Researcher: The target is a STAS domain-containing protein from Streptomyces: MTRLPDRGDGSLVLVLAGEFDGGTVAPFRRALAEARTSRAARTIIDVSAVSYADTGLLRLLVQAHHRIPRFAVAGPLPPQLRRLLEISGAAAVLRITPDVEAARRV

The starting minibinder is: SDETYDNIEGWKRFLLEIAERILELGEPMRYSFSVEKPDATLRIALRIAEDGIVSIKAVTRADGERTEERVRAPLAEKREELIADIARKVLEF

Computed backbone of the complex, before any changes:
């Protein structure tokens, strides 16, 4: 997980990569808690490099949607994550954009 | 949707609905989830392979003990049995 450099537009961008199952979500959970208190104008989660996600990641994304202002998930959605979001119904709830640059404009 | 996890039974049902839909759709896919109690954890990992074989691994951790159950079966023949088995494991947890 990587935080992108500040561009001065008030966006906080977190880049997720690899597999997210069991204990691997803890760093992301902590980063979301920090984002809630950071007063960033928007928070963007780039999921384009996520190779696998279980419901732990799904839960964190949905919780963040409800708790963090101007929260977006930036694609392209990897196939497994796209299917999980579709089947769970979360795709209709989350703000999902084609890429980070699109997320900066919403 | 209100997915507050103060209600473990509501969380179990949500997880099962996803598992049932995956098995009913039958597309190759991986899906896993955990159900947590103060002193125990159940983790289910489900996979539908390209050849239509379903693998399910259920791991329970409680009181420092780990138990594991595995099922492999063709989805075309065992769909309802696989759905019932996951439901039993989760609802009885």
């Amino acid at each position: 997980m990587t935080r992108l450099p500040d561009r001065g537009d008030g966006s906080l961008v977190l880049v997720l990569a690899g597999e997210f199952d069991g204990g691997t979500v803890a760093p992301f959970r902590r980063a979301l808690a920090e984002a809630r208190t950071s007063r960033a104008a928007r928070t963007i989660i780039d999921v384009s490099a996520v190779s696998y996600a279980d419901t732990g990641l799904l839960r964190l994304l949905v919780q963040a949607h409800h708790r963090i202002p101007r929260f977006a998930v930036a694609g392209p959605l990897p196939p497994q994550l796209r299917r999980l979001l579709e089947i769970s119904g979360a795709a209709a709830v989350l703000r999902i954009t084609p890429d980070v640059e699109a997320a900066r404009r919403v | 949707s209100d997915e507050t996890y103060d209600n473990i039974e509501g969380w179990k049902r949500f997880l099962l609905e996803i598992a049932e839909r995956i098995l009913e759709l039958g597309e190759p896919m991986r899906y896993s989830f955990s159900v947590e109690k103060p002193d125990a954890t159940l983790r289910i990992a489900l996979r539908i392979a390209e050849d239509g074989i379903v693998s399910i691994k259920a791991v329970t951790r409680a009181d420092g003990e780990r138990t594991e159950e595995r099922v492999r079966a063709p989805l075309a023949e065992k769909r309802e049995e696989l759905i019932a088995d996951i439901a039993r494991k989760v609802l009885e947890f």

All structures and outcomes discussed here are computed predictions rather than measurements.

What happens with the binder change p.Arg21Phe?

Modeller: Arg21, in the binder's first helix, rests against target Ile87. Computed binding goes down sharply relative to the starting design, which remains the baseline. The mutant has no reliable placement on the target. A rigid ring may fit beside Ile87 less easily than arginine's flexible chain.

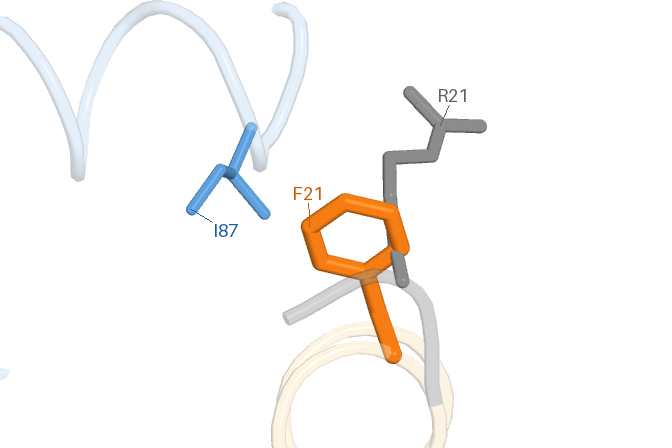
The change p.Arg21Phe beside target Ile87, with the old side chain gray, the new one orange and target residues blue. Only one of the repeated predictions is pictured each time, with dashes for its possible hydrogen bonds; the discussion ignores those that don't recur across predictions.

Researcher: What about p.Glu27Tyr?

Modeller: Binder Glu27, in the loop after that helix, forms a salt bridge with target Arg83. The modelled interface deteriorates badly, leaving the binder's position uncertain. Tyrosine is neutral, so losing the charge pair is a likely cause.

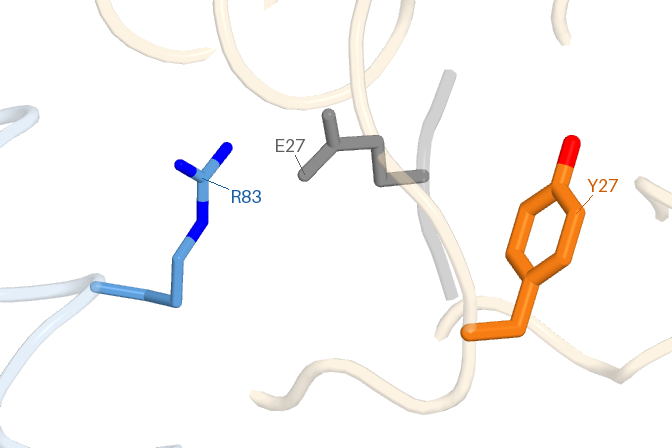
The p.Glu27Tyr mutant overlaid on the baseline pose, with target Arg83.

Researcher: How does p.Tyr5Trp fare?

Modeller: Tyr5, in a loop near the binder's N-terminus, only grazes target Arg59 and Gln63. Computed binding goes down. The tryptophan does settle against Arg59, so the contacts don't explain the decline.

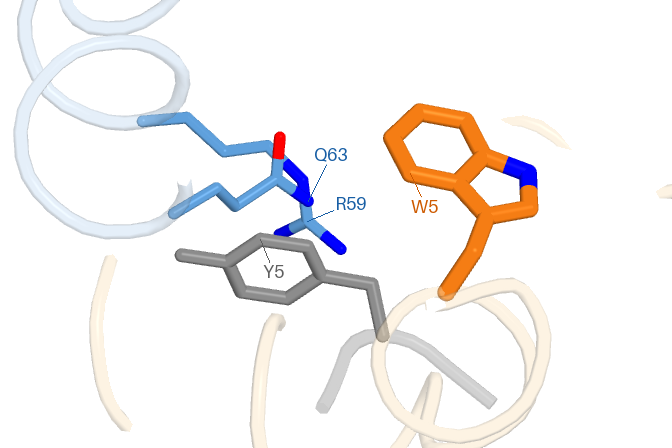
The change p.Tyr5Trp near target Arg59 and Gln63.

Researcher: And p.Ile18Leu?

Modeller: Ile18, in the binder's first helix, lies against target Ser88. There is a large fall in computed binding, and no dependable bound structure emerges. The two side chains are equal in size but branch at different carbons, which suggests that shape matters here.

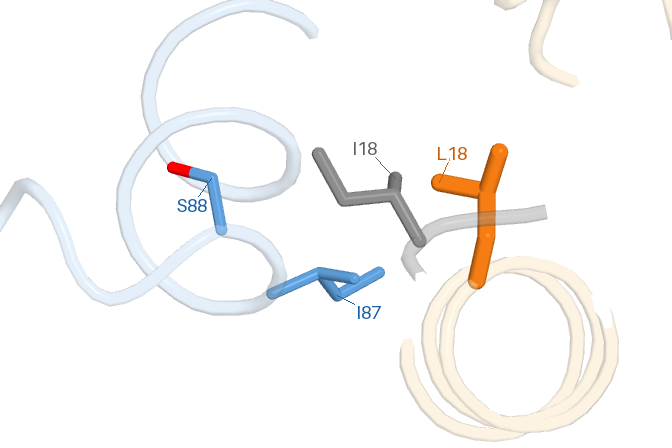
The p.Ile18Leu mutant superimposed on the baseline pose, with target Ile87 and Ser88.

Researcher: What does p.Arg30Gln do?

Modeller: Arg30, on the binder's first strand, makes a salt bridge with target Glu19 and leans on target Tyr52. The modelled interface deteriorates severely, and the new contacts cannot be assigned. Glutamine can hydrogen bond, but probably lacks the charge and reach this position needs.

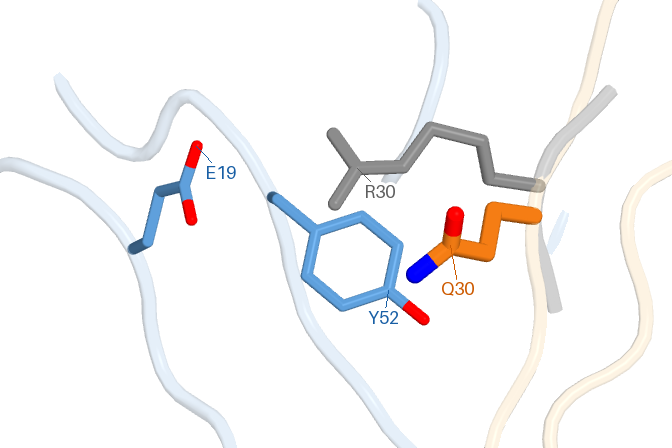
The p.Arg30Gln mutant placed in the baseline pose, with target Glu19 and Tyr52.

Researcher: What comes of p.Trp11Phe?

Modeller: Trp11, in the binder's first helix, covers target Thr55 and Arg59. With phenylalanine, computed binding goes down and the arrangement of the complex becomes doubtful. The smaller ring may not span both residues as the indole does.

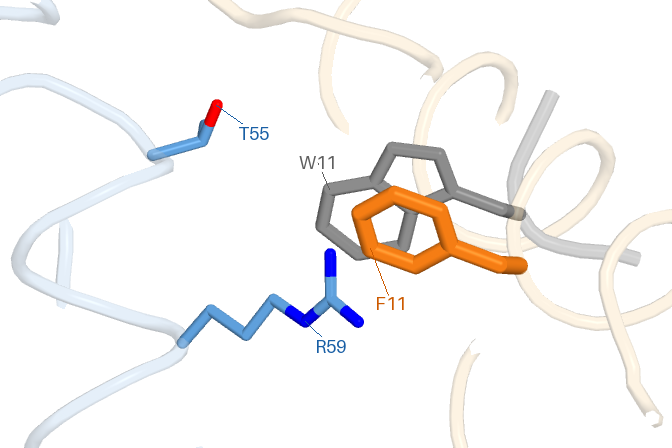
The change p.Trp11Phe beside target Thr55 and Arg59.

Researcher: Back in the binder loop, what about p.Glu27Leu?

Modeller: This again replaces the glutamate paired with target Arg83. Computed binding drops steeply, with no trustworthy pose. Neither an aromatic nor an aliphatic residue substitutes, pointing to the negative charge as the useful feature.

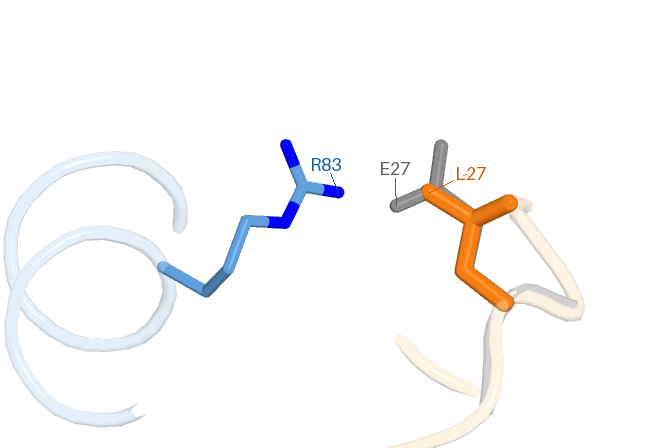
The p.Glu27Leu mutant overlaid on the baseline pose, with target Arg83.

Researcher: How does p.Arg30Phe compare with the baseline?

Modeller: The binder's arginine touches both Glu19 and Tyr52 of the target. Replacing it makes the modelled interface deteriorate greatly, and the binder has no clear placement. A ring could in principle stack on Tyr52, but it offers Glu19 no opposite charge, which may be the problem.

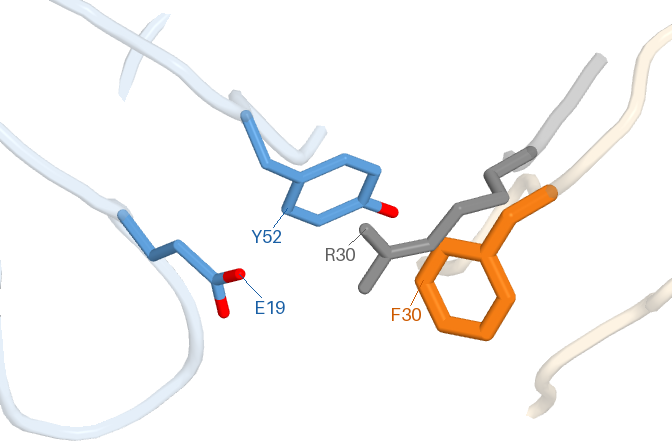
The p.Arg30Phe mutant superimposed on the baseline pose, with target Glu19 and Tyr52.

Researcher: What is the effect of p.Met29Gln?

Modeller: Met29, on the binder's first strand, nestles against target Arg83 and Ile87. Computed binding goes far down, and the geometry is too uncertain to read. Glutamine has a similar length, but its polar amide presumably suits this nonpolar contact less well.

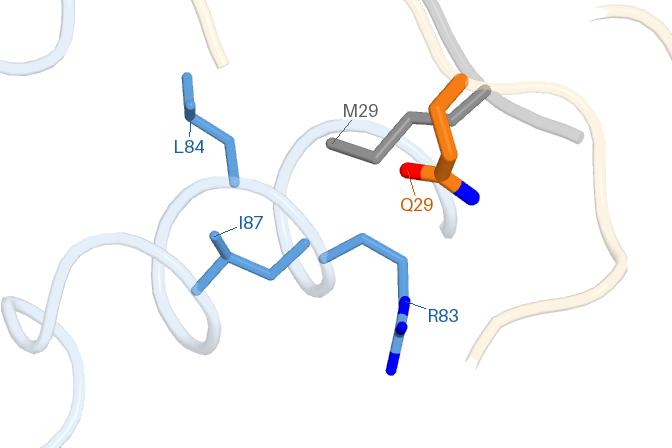
The p.Met29Gln mutant placed in the baseline pose, with target Arg83, Leu84 and Ile87.

Researcher: And p.Ile22Trp?

Modeller: Binder Ile22 meets target Ile87, as do its helix neighbours Arg21 and Leu25. The modelled interface deteriorates heavily, without a credible bound arrangement. Tryptophan is probably too bulky for that shared space.

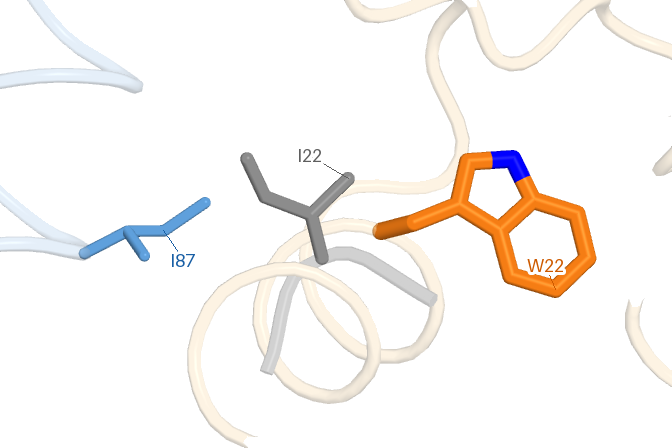
The p.Ile22Trp mutant overlaid on the baseline pose, with target Ile87.

Researcher: What happens with p.Arg30Leu?

Modeller: Leucine takes over from the arginine that reaches target Glu19 and Tyr52. The result is a steep fall in computed binding and an unresolved pose. As with phenylalanine, hydrophobic surface alone seems unable to replace the salt bridge.

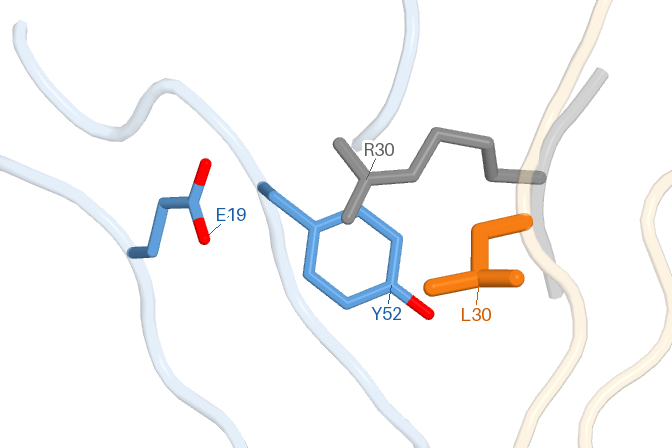
The p.Arg30Leu mutant superimposed on the baseline pose, with target Glu19 and Tyr52.

Researcher: How about p.Arg21Leu?

Modeller: This is the binder's helix arginine lying against target Ile87. Computed binding goes down sharply, and no contacts can be trusted. Leucine would seem a natural partner for isoleucine, yet both it and phenylalanine lose out, so arginine's length or polar tip may matter.

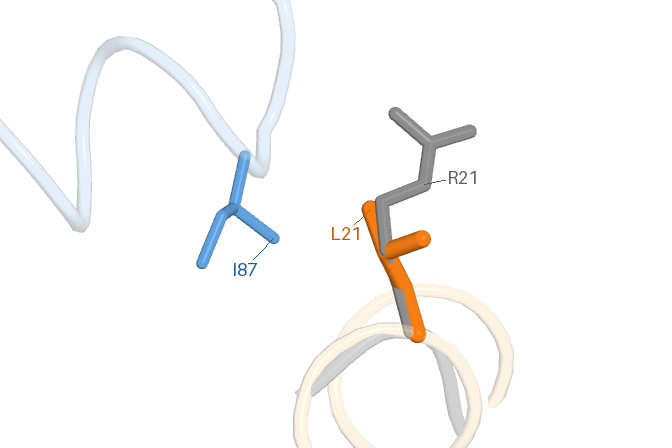
The p.Arg21Leu mutant placed in the baseline pose, with target Ile87.

Researcher: What does p.Ser34Asp do?

Modeller: Ser34, on the binder's first strand, only brushes target Thr55. The modelled interface deteriorates drastically, leaving no reliable pose to explain why. Aspartate is generally a poor strand former, and its charge might also repel target Asp54.

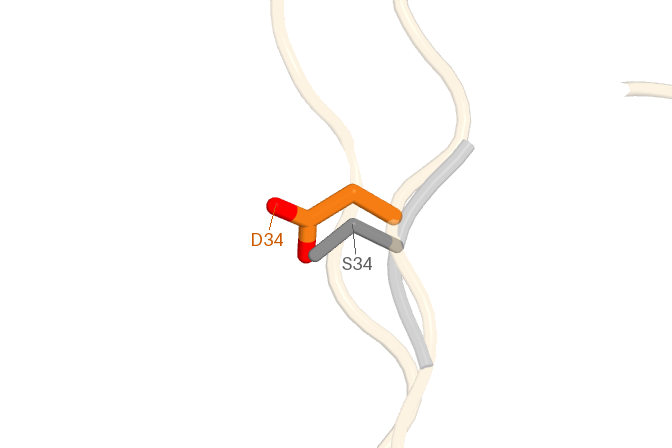
The p.Ser34Asp mutant overlaid on the baseline pose, with no target residue near enough to draw.

Researcher: And p.Arg30Lys?

Modeller: The original arginine pairs with target Glu19 while lying against Tyr52. Computed binding goes down, though less than with the other replacements here. The pose is again uncertain. Keeping the positive charge probably helps, while arginine's flat guanidinium group may serve both partners better. The starting design is still the baseline.

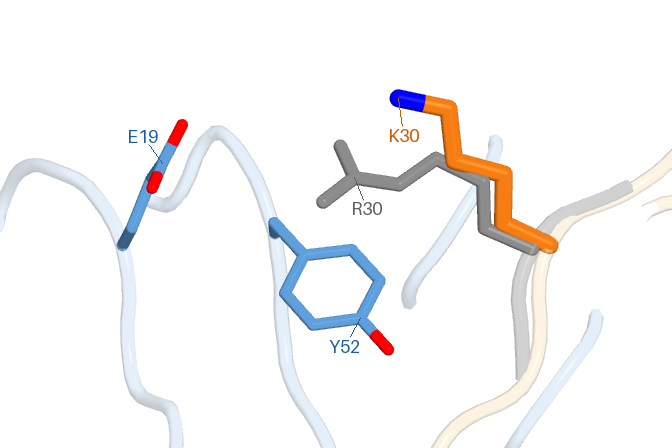
The change p.Arg30Lys beside target Glu19 and Tyr52.

Researcher: What about p.Ser34Val?

Modeller: This replaces the strand serine that skims target Thr55. Computed binding goes up greatly, and this mutant becomes the baseline. Val34 rests against target Asp54 and makes a backbone hydrogen bond to Thr55. Unlike aspartate, valine is uncharged and favors strands, so it may steady this segment against the target.

Contacts shift elsewhere too. Binder Tyr5 and Asp6 gain hydrogen bonds to target Gln63, and binder Ser32 gains one to target Asp21. Binder Phe14, Met29 and Tyr31 lose their packing with target Leu58, Ile87 and Thr55, respectively.

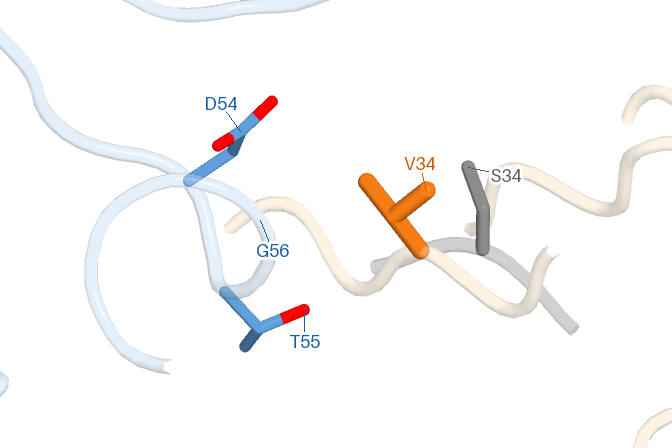
The change p.Ser34Val beside target Asp54, Thr55 and Gly56.

Researcher: With Val34 carried forward, how does p.Tyr5Glu fare?

Modeller: Binder Tyr5 now lies against target Arg59 and Val62, with backbone hydrogen bonds to Arg59 and Gln63. Computed binding is essentially unchanged, and the baseline keeps tyrosine. Glutamate makes only glancing contact with Arg59, suggesting that the tyrosine's contacts add little overall, although the earlier tryptophan mutant cautions that not every residue is tolerated.

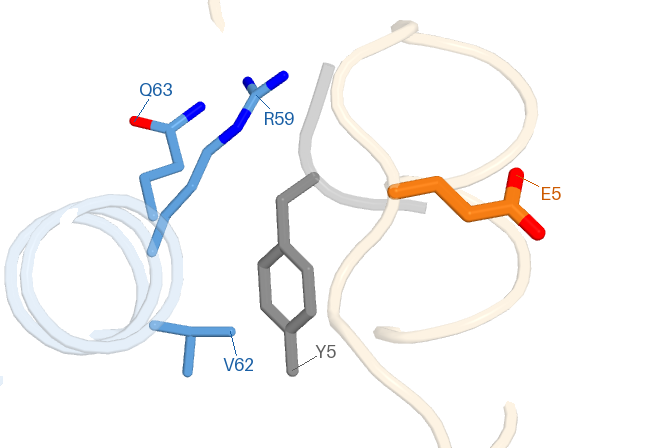
The change p.Tyr5Glu near target Arg59, Val62 and Gln63.

Researcher: What comes of p.Glu36Leu?

Modeller: Glu36, further along the binder's first strand, forms a salt bridge with target Arg29. The modelled interface deteriorates, so glutamate stays. Leucine finds no lasting partner. Binder Trp11 gains contact with target Leu58, but binder Tyr5 loses its packing against target Arg59 and Val62 and its bond to Gln63. The missing charge pair is the simplest explanation.

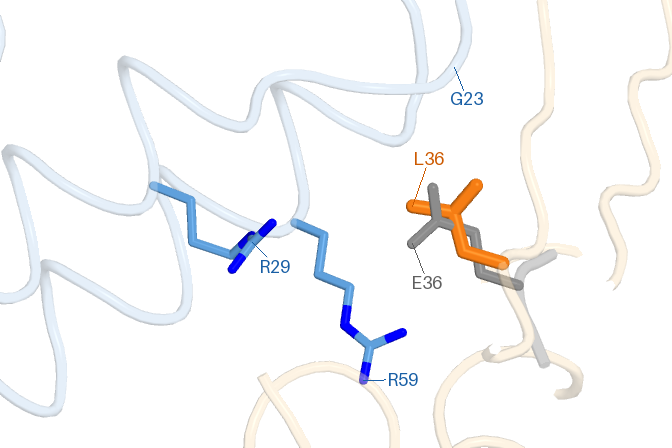
The change p.Glu36Leu with target Gly23, Arg29 and Arg59.

Researcher: How about p.Ser32Arg?

Modeller: Ser32, on the same binder strand, hydrogen bonds to target Asp21 and touches Tyr52 and Asp54. Its backbone bonds to target Tyr52 and to the backbone of Thr55. Computed binding goes down, and the baseline stands. Arginine trades the Asp21 bond for a salt bridge with target Glu19 and keeps the rest. However, Arg43 on the binder's second strand loses its salt bridge with target Asp54 and its contact with Gly22. The large, positive newcomer may displace it, costing more than the new pair provides.

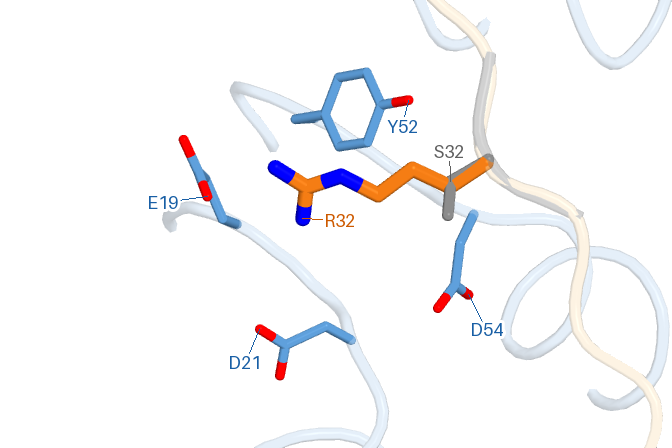
The change p.Ser32Arg with target Glu19, Asp21, Tyr52 and Asp54.

Researcher: And p.Ser32Gly?

Modeller: This replaces the same serine, in contact with target Asp21, Tyr52, Asp54 and Thr55. The modelled interface improves, and the change joins the baseline. Glycine gives up the Asp21 bond and the packing but retains the backbone bonds to Tyr52 and Thr55, while binder Arg30 gains a backbone hydrogen bond to target Gln80. Taken with the arginine result, this suggests that the position works through its backbone and benefits from less bulk.

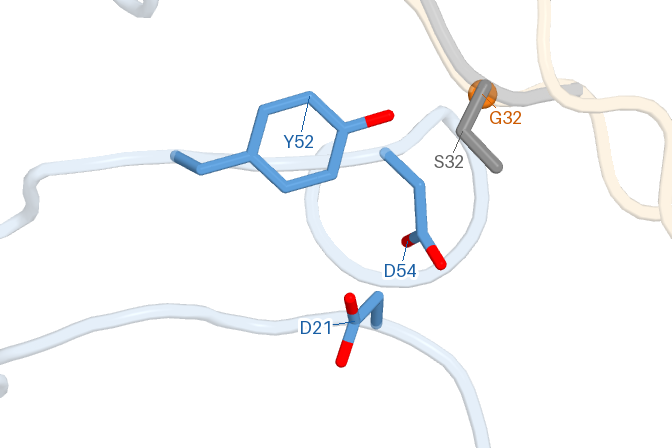
The change p.Ser32Gly with target Asp21, Tyr52 and Asp54.

Researcher: Which design ranks highest overall?

Modeller: The one carrying p.Ser34Val and p.Ser32Gly. Its computed binding is far above that of the start, and its interface is predicted with confidence. Its sequence is: SDETYDNIEGWKRFLLEIAERILELGEPMRYGFVVEKPDATLRIALRIAEDGIVSIKAVTRADGERTEERVRAPLAEKREELIADIARKVLEF

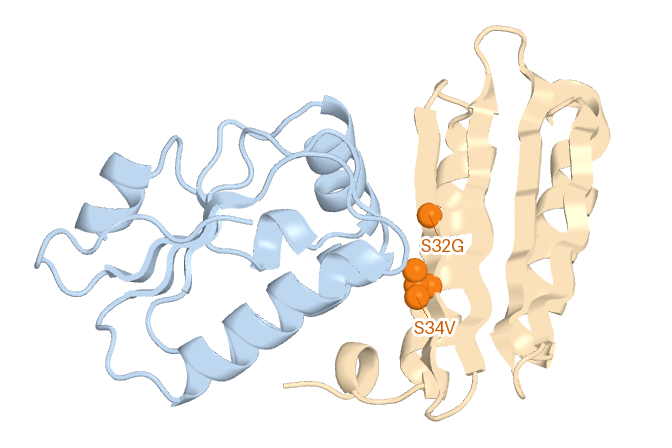
The whole final complex, with the target pale blue, the binder pale orange and the changes p.Ser32Gly and p.Ser34Val marked by orange spheres.

Researcher: So what does this target want from a binder?

Modeller: The predictions favor a binder strand whose backbone hydrogen bonds to target Tyr52 and Thr55, with glycine at position 32 and the uncharged, branched valine at 34.

They also favor complementary charges around that strand: binder Glu27 with target Arg83, binder Arg30 with target Glu19, and binder Glu36 with target Arg29. At position 30, even lysine falls short of arginine. Binder Arg43 with target Asp54 looks worth preserving too, though that evidence is indirect.

Against the target's helices, the preference is for particular shapes. Binder Trp11 supplies a broad ring over target Thr55 and Arg59, and binder Ile18 fits against target Ser88. The binder's long Arg21 and compact Ile22 meet target Ile87, while its nonpolar Met29 lies along target Gln80 and Arg83. Binder position 5 is more forgiving, accepting glutamate as well as tyrosine.

The predictions argue against neutralizing those salt bridges, putting aspartate at binder position 34, adding bulk at 5, 22 or 32, shrinking the ring at 11, or making 29 polar. Nor do they reward hydrophobicity for its own sake, since leucine at either 18 or 21 sends computed binding far down.